The surface this nanobody comes to cover is a patch of helices, loops and a short stretch of strand on the mitochondrial RNA helicase DExH16 (SUV3) of Arabidopsis thaliana.

Target sequence: LVEDILKVTGDDVEVHTYERLSPLVPLKVPVSSVSSIKTGDCLVTFSRKDIYAYKKTIERAGKHLCSVVYGSLPPETRTAQATRFNDETNDFDVLVASDAIGMGLNLNISRIIFSTLQKYDGSETRDLTVSEIKQIAGRAGRFQSKFPIGEVTCLHKEDLPLLHSSLKSPSPILERAGLFPTFDLLS

Starting nanobody: DVQLVESGGGLVQPGGSLRLSCAASGFTFSEYDVGWFRQAPGKEREFIGAISWSGYDTYYAVSEKGRFTISRDNSKNTLYLQMNSLRPEDTAVYYCAAGEYSDTMDFEYDYWGQGTLVTVSS

In silico complex, binder last:
Amino acid sequence: LVEDILKVTGDDVEVHTYERLSPLVPLKVPVSSVSSIKTGDCLVTFSRKDIYAYKKTIERAGKHLCSVVYGSLPPETRTAQATRFNDETNDFDVLVASDAIGMGLNLNISRIIFSTLQKYDGSETRDLTVSEIKQIAGRAGRFQSKFPIGEVTCLHKEDLPLLHSSLKSPSPILERAGLFPTFDLLS
Amino acid sequence: DVQLVESGGGLVQPGGSLRLSCAASGFTFSEYDVGWFRQAPGKEREFIGAISWSGYDTYYAVSEKGRFTISRDNSKNTLYLQMNSLRPEDTAVYYCAAGEYSDTMDFEYDYWGQGTLVTVSS
């Protein structure tokens, strides 16, 4: 059907009133070492091997324990991991996760950290799309939550330019729709 | 010399229980994630469960949920597998393994034991 049509004026253009309810702040400094990991961080990676490798690395530093979330976890396990991460009364205050972090889970994420901007898609290693980057980064922060302002950065300085340019770019579908000041986009 | 030595296997009747041990030497056991695998004749090796280096996280194959319990004692460099409600299809050689990651079958384990046979038969 009709693609989402955005509003770019003060008129009733729903696409242009589709803005985040909470701010997203792209940081200019990477998280270059485990010592810079903080409560509420979500380190995003794209294989189960890397999830558990980063979990171990962070936990060995002795300041945080990590919950994990990825797509092949059973639903009850995903819920338990999310609950443990959100629980302020224990030391499981960092999340290591795949791009599946929005699969119906309530996660109080303060800062998204991309371990890489590339993923293996089942046939080849490729760059994340602008849409994928925006969707993942948008999981940081929630207006009516413990972390109302979301932050996003990378592990590696070399990835910051692509992250920043992706966050400033309109989505390909939204860019087409946004060139026509229209209202009420479906979906 | 790195060694992982399983023990506690044997013949048990259906519905019975068995506790396997895996004694580790030659490496810093407390820094490794450890797990149990099994392999029945003519079948691929199957993940049973794993426990993280710190003991805070345990993982089990879905098929084994509720019947098997994995634990570790870092002061004794030993990994355990408590198996309850055993069935004939649990008949296999059981292996312990140690590696850098606590995980399922997707992780590469660095060290493997030689296995202990468990036979569940009337």

The patch mixes charged side chains, such as R48, K55, K56, E59 and R84, with aromatic and nonpolar ones, such as Y52, L65, V68, Y70 and L73. Numbering runs sequentially along each chain, without an antibody scheme. All structures and effects on binding here are computed, not measured. Each mutant is made from, and compared with, the best design so far.

The starting nanobody has no reliable placement on the target, so its contacts are unknown. Do Y59M in CDR2 and G99W in CDR3 improve predicted binding?

Result: No, it stays just as poor. Trading a ring for a flexible chain at 59 while adding bulk at 99 settles no pose, and the starting design is kept.

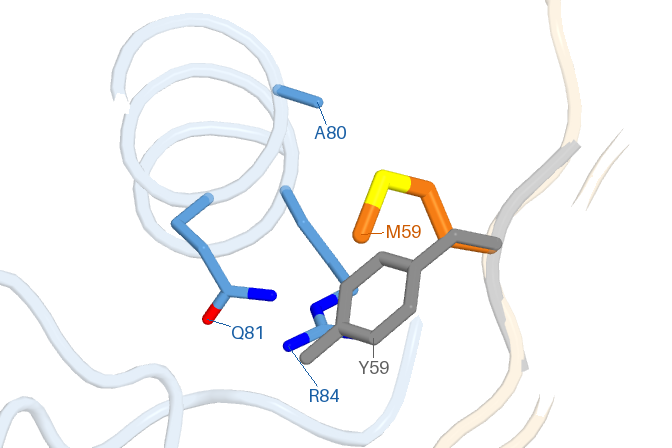
Y59M near target A80, Q81 and R84, with the old binder overlaid on the new pose, the old side chain gray, the new one orange and target residues blue. Throughout, dashed lines are the polar contacts of just the one model drawn; a bond that most other predictions lack is treated as absent in the text.

M105Y puts an aromatic ring in place of a CDR3 methionine. Is predicted binding up, down or flat?

Result: Flat. The placement is still uncertain, and the substitution is dropped.

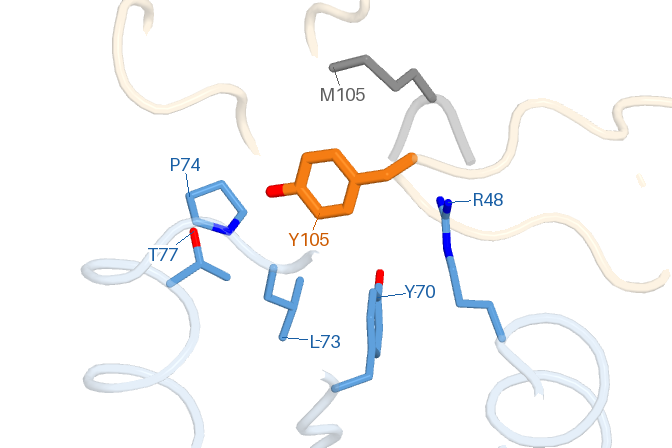
M105Y, with the old binder overlaid, near target R48, Y70, L73, P74 and T77.

S102P restricts the CDR3 backbone, and M105L introduces a branched nonpolar side chain. Is predicted binding preserved in this mutant?

Result: Yes, at the same poor level. No dependable pose emerges, so the starting design stays.

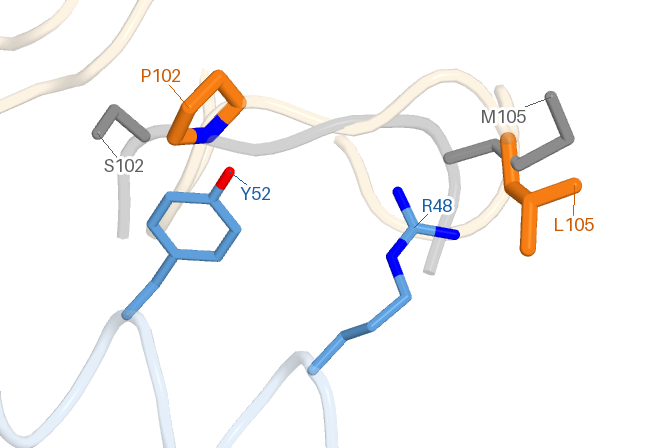
S102P and M105L beside target R48 and Y52.

T104Y replaces a small CDR3 threonine with a large aromatic residue. Paired with M105L, does it improve modelled binding?

Result: No, it is about equally poor, with no trustworthy contacts to interpret. This mutant nevertheless becomes the best design so far, and both substitutions are carried forward.

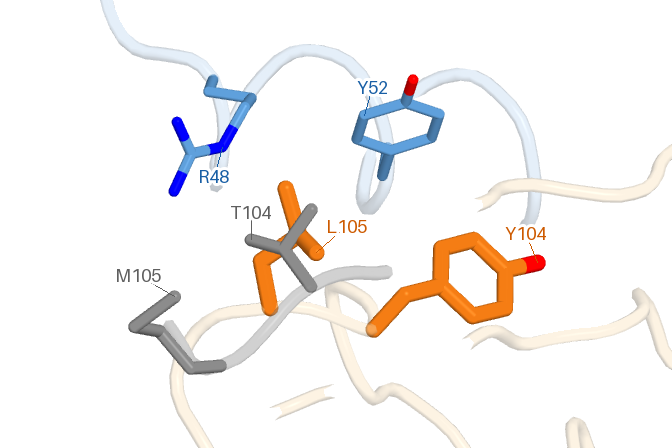
T104Y and M105L, with the old binder overlaid, beside target R48 and Y52.

Y59T shrinks a CDR2 side chain, while Y104T and L105F move the aromatic ring one step along CDR3. Does predicted binding rise, fall or stay flat?

Result: It stays flat. The nanobody still has no clear position, and none of the three is kept.

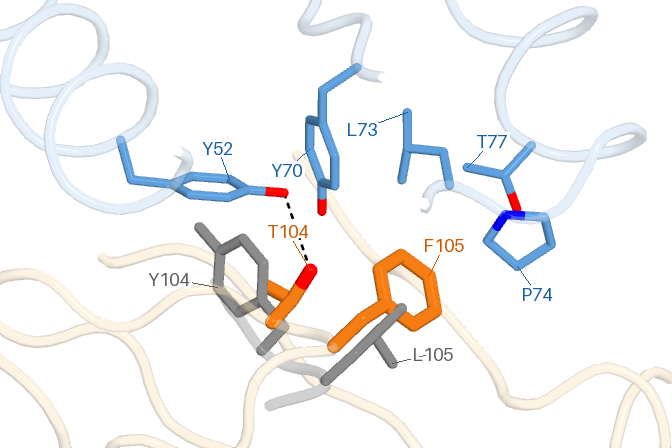
L105F and Y104T, with the old binder overlaid, near target Y52, Y70, L73, P74 and T77.

S102G and Y104S trim two CDR3 side chains, and F107Y adds a hydroxyl to another. Does modelled binding hold?

Result: Yes, though it remains poor and the pose unresolved. The best design so far is unchanged.

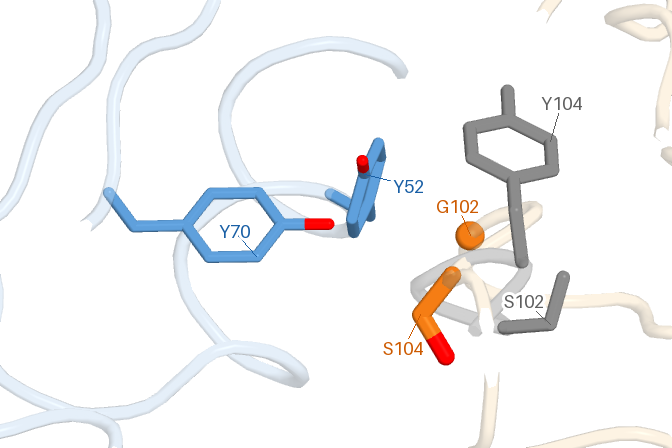
Y104S and S102G, with the old binder overlaid, near target Y52 and Y70.

Y104T restores the original threonine, and D106G removes a negative charge from CDR3. Does the pair improve predicted binding?

Result: No, it is roughly neutral and is set aside. Ties between designs that lack a settled pose say little about what any one position prefers.

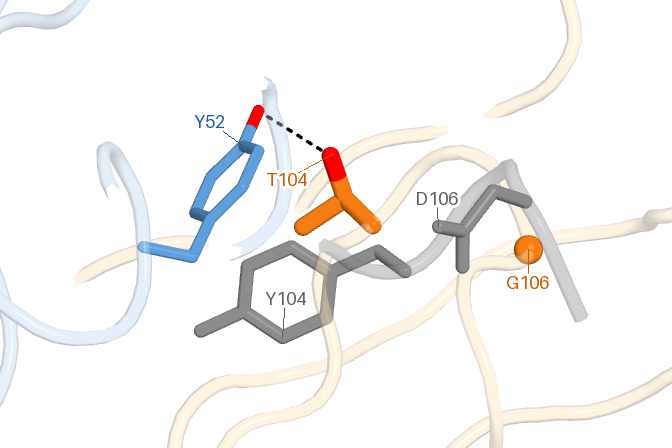
Y104T and D106G, with the old binder overlaid, beside target Y52.

Y59W enlarges an aromatic residue in CDR2, and Y109S removes one from CDR3. Neither tyrosine has contacts that can be assigned. Is predicted binding up, down or flat?

Result: Up, by a large margin, and both substitutions join the best design so far. The nanobody now has a defined pose, yet neither W59 nor S109 touches the target consistently, so their contacts do not explain the gain. They may change how the loops are presented, but neither can be credited alone.

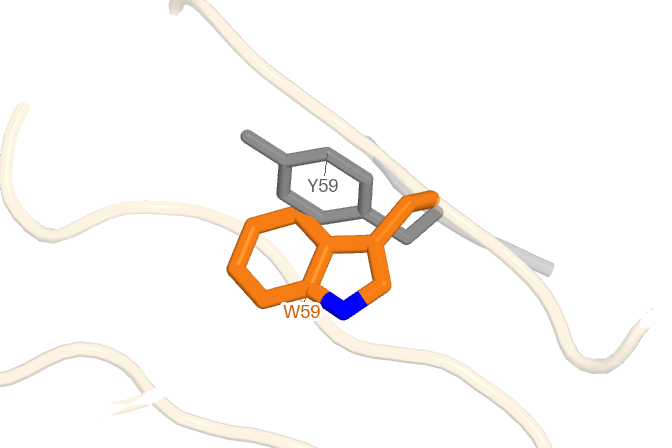
Y59W, with the old binder overlaid and no target residue close enough to draw.

D33E lengthens an acidic CDR1 side chain that has no stable contact with the target. Is predicted binding preserved?

Result: No, it is reduced, and D33 stays. E33 only grazes target K56. Binder Y101 now rests against target K49 and Y52, but binder Y104 loses its backbone hydrogen bond to target Y52 and its packing with Y52 and V68. Binder D57 also comes close to the like charge of target E59. The longer side chain seems to shift the interface, giving up a good fit for a marginal approach to a lysine.

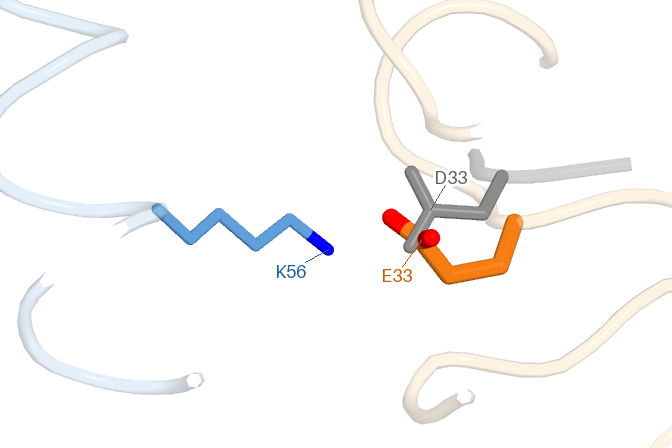
D33E beside target K56.

This mutant combines S30D in CDR1, Y56R in CDR2 and Y104F in CDR3. S30 has no regular partner, and Y56 lies against target L65. Y104 nestles among target Y52, V68, L73 and Q81, with a backbone hydrogen bond to Y52 and another hydrogen bond to R84. Does the combination improve predicted binding?

Result: No, it is roughly neutral and is not kept. D30 finds no partner, and R56 still meets target L65. F104 keeps the backbone bond and the packing with target Y52 and V68 but loses L73, Q81 and R84, while binder D57 nears target E59. The ring at 104 may matter more than its hydroxyl, although the other substitutions could be masking a cost.

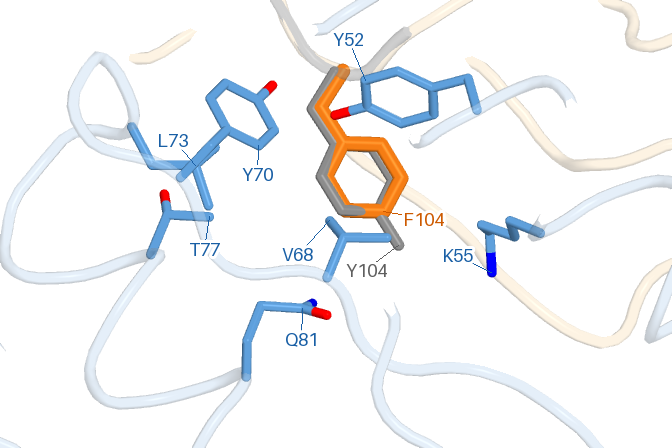
Y104F among target Y52, K55, V68, Y70, L73, T77 and Q81.

S30D now comes with G55R and Y56H in CDR2. Of the old residues, only Y56 has a steady contact, with target L65. Does modelled binding go up, go down or stay flat?

Result: It goes up, and all three enter the best design so far. H56 lies against target L65 as tyrosine does, while D30 and R55 make no lasting contact. The contacts leave the gain unexplained. A change in CDR2 shape on replacing glycine is one possibility, but no substitution is tested alone.

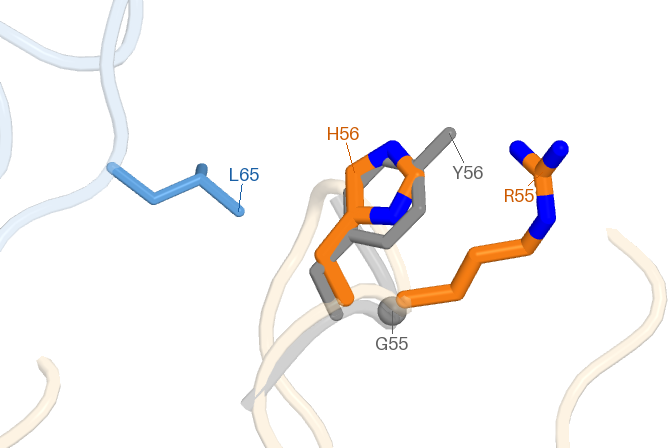
Y56H and G55R near target L65.

D103H replaces a CDR3 aspartate that forms a salt bridge with target R48 and sits against target Y52. Is predicted binding preserved?

Result: No, it is greatly reduced, and D103 is retained. Histidine touches both target residues, but the salt bridge is gone. Binder L105 loses its packing with target R48 and Y70, and binder Y104 its packing with target Y52. New contacts, from binder Y101 to target K56 and from Y104 to target L73 and Q81, do not compensate. The likely reason is that a mostly neutral histidine cannot replace the charge pair that positions this part of CDR3.

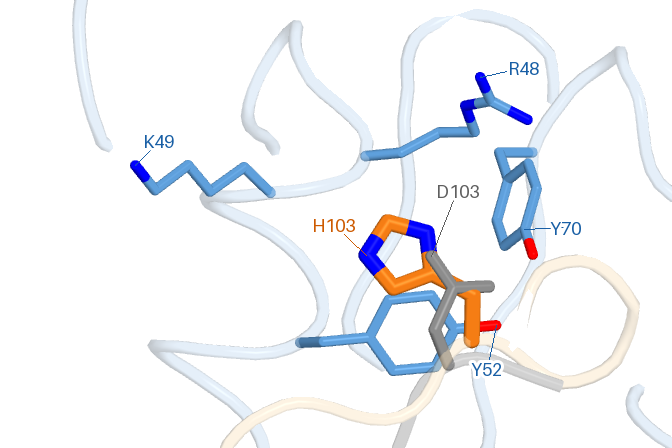
D103H among target R48, K49, Y52 and Y70.

S52Y puts a large ring in place of a CDR2 serine that makes no consistent target contact. Does it improve predicted binding?

Result: No, it makes it far worse, and the serine stays. The nanobody no longer has a reliable pose. Tyrosine may crowd the interface or distort CDR2, though there are no dependable contacts to confirm either idea.

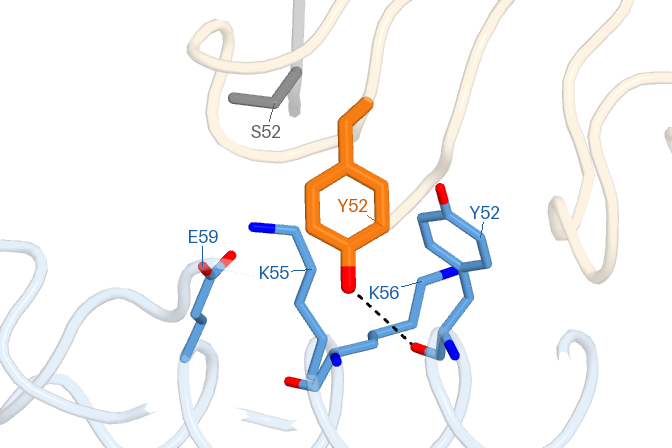
Binder S52Y near target Y52, K55, K56 and E59.

S52Q swaps the same serine for a polar side chain that is longer but flexible. Is predicted binding up, down or flat?

Result: Down, sharply, with the pose again uncertain, so the mutant is discarded. Two chemically different, larger residues give the same outcome, which suggests that binder position 52 has little room or depends on serine itself.

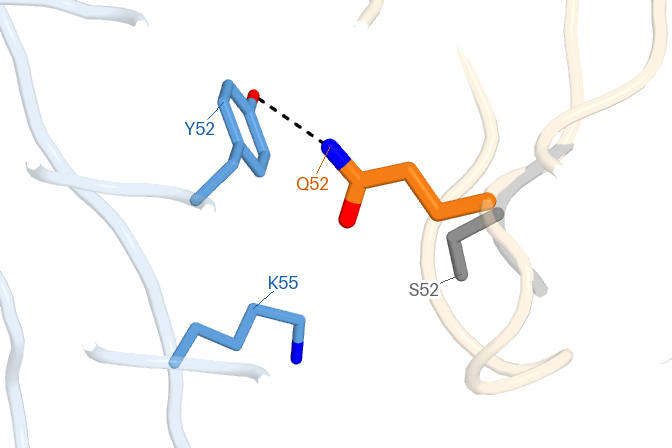
Binder S52Q, with the old binder overlaid, near target Y52 and K55.

The best design overall carries S30D, G55R, Y56H, Y59W, T104Y, M105L and Y109S. It is predicted to bind far better than the start, with moderate confidence in its modelled interface.

Final sequence: DVQLVESGGGLVQPGGSLRLSCAASGFTFDEYDVGWFRQAPGKEREFIGAISWSRHDTWYAVSEKGRFTISRDNSKNTLYLQMNSLRPEDTAVYYCAAGEYSDYLDFESDYWGQGTLVTVSS

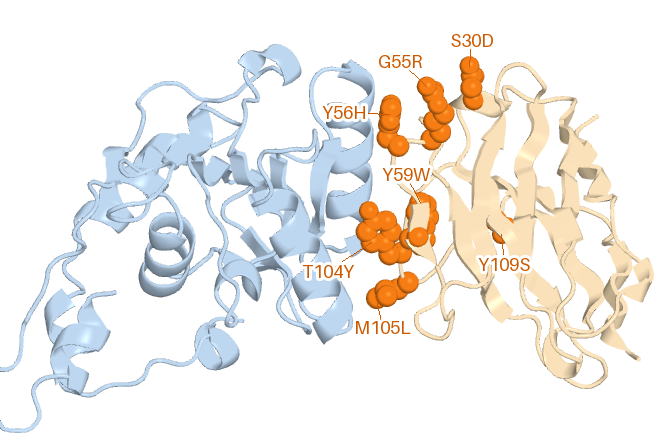
The whole final complex, with the target pale blue, the binder pale orange and the side chains that differ from the start as orange spheres.

What, then, does this target want from a binder? The predictions favor an acidic, an aromatic and a nonpolar residue in a row in CDR3. Binder D103 pairs with target R48. Y104 lies against target Y52, V68 and Q81 and hydrogen bonds to Y52 and R84, though phenylalanine is tolerated in one combination. L105 covers target R48, Y70, S72, L73 and P74.

Around this core, the modelled interface uses another acid, binder D57, which forms salt bridges with target K55 and R84 and touches F92. Binder W53 lies along target E59 and R60, and binder E31 and E100 make backbone hydrogen bonds to target K56. These four binder positions are never varied, so their preferences are untested. Binder position 56 reaches target L65 as tyrosine, arginine or histidine.

The predictions also favor keeping W59 with S109, and D30 with R55 and H56, as sets, even though most make no steady target contact. They disfavor replacing the acid at binder position 103 with histidine, lengthening D33 or enlarging S52. A residue without a target contact is not necessarily free to change.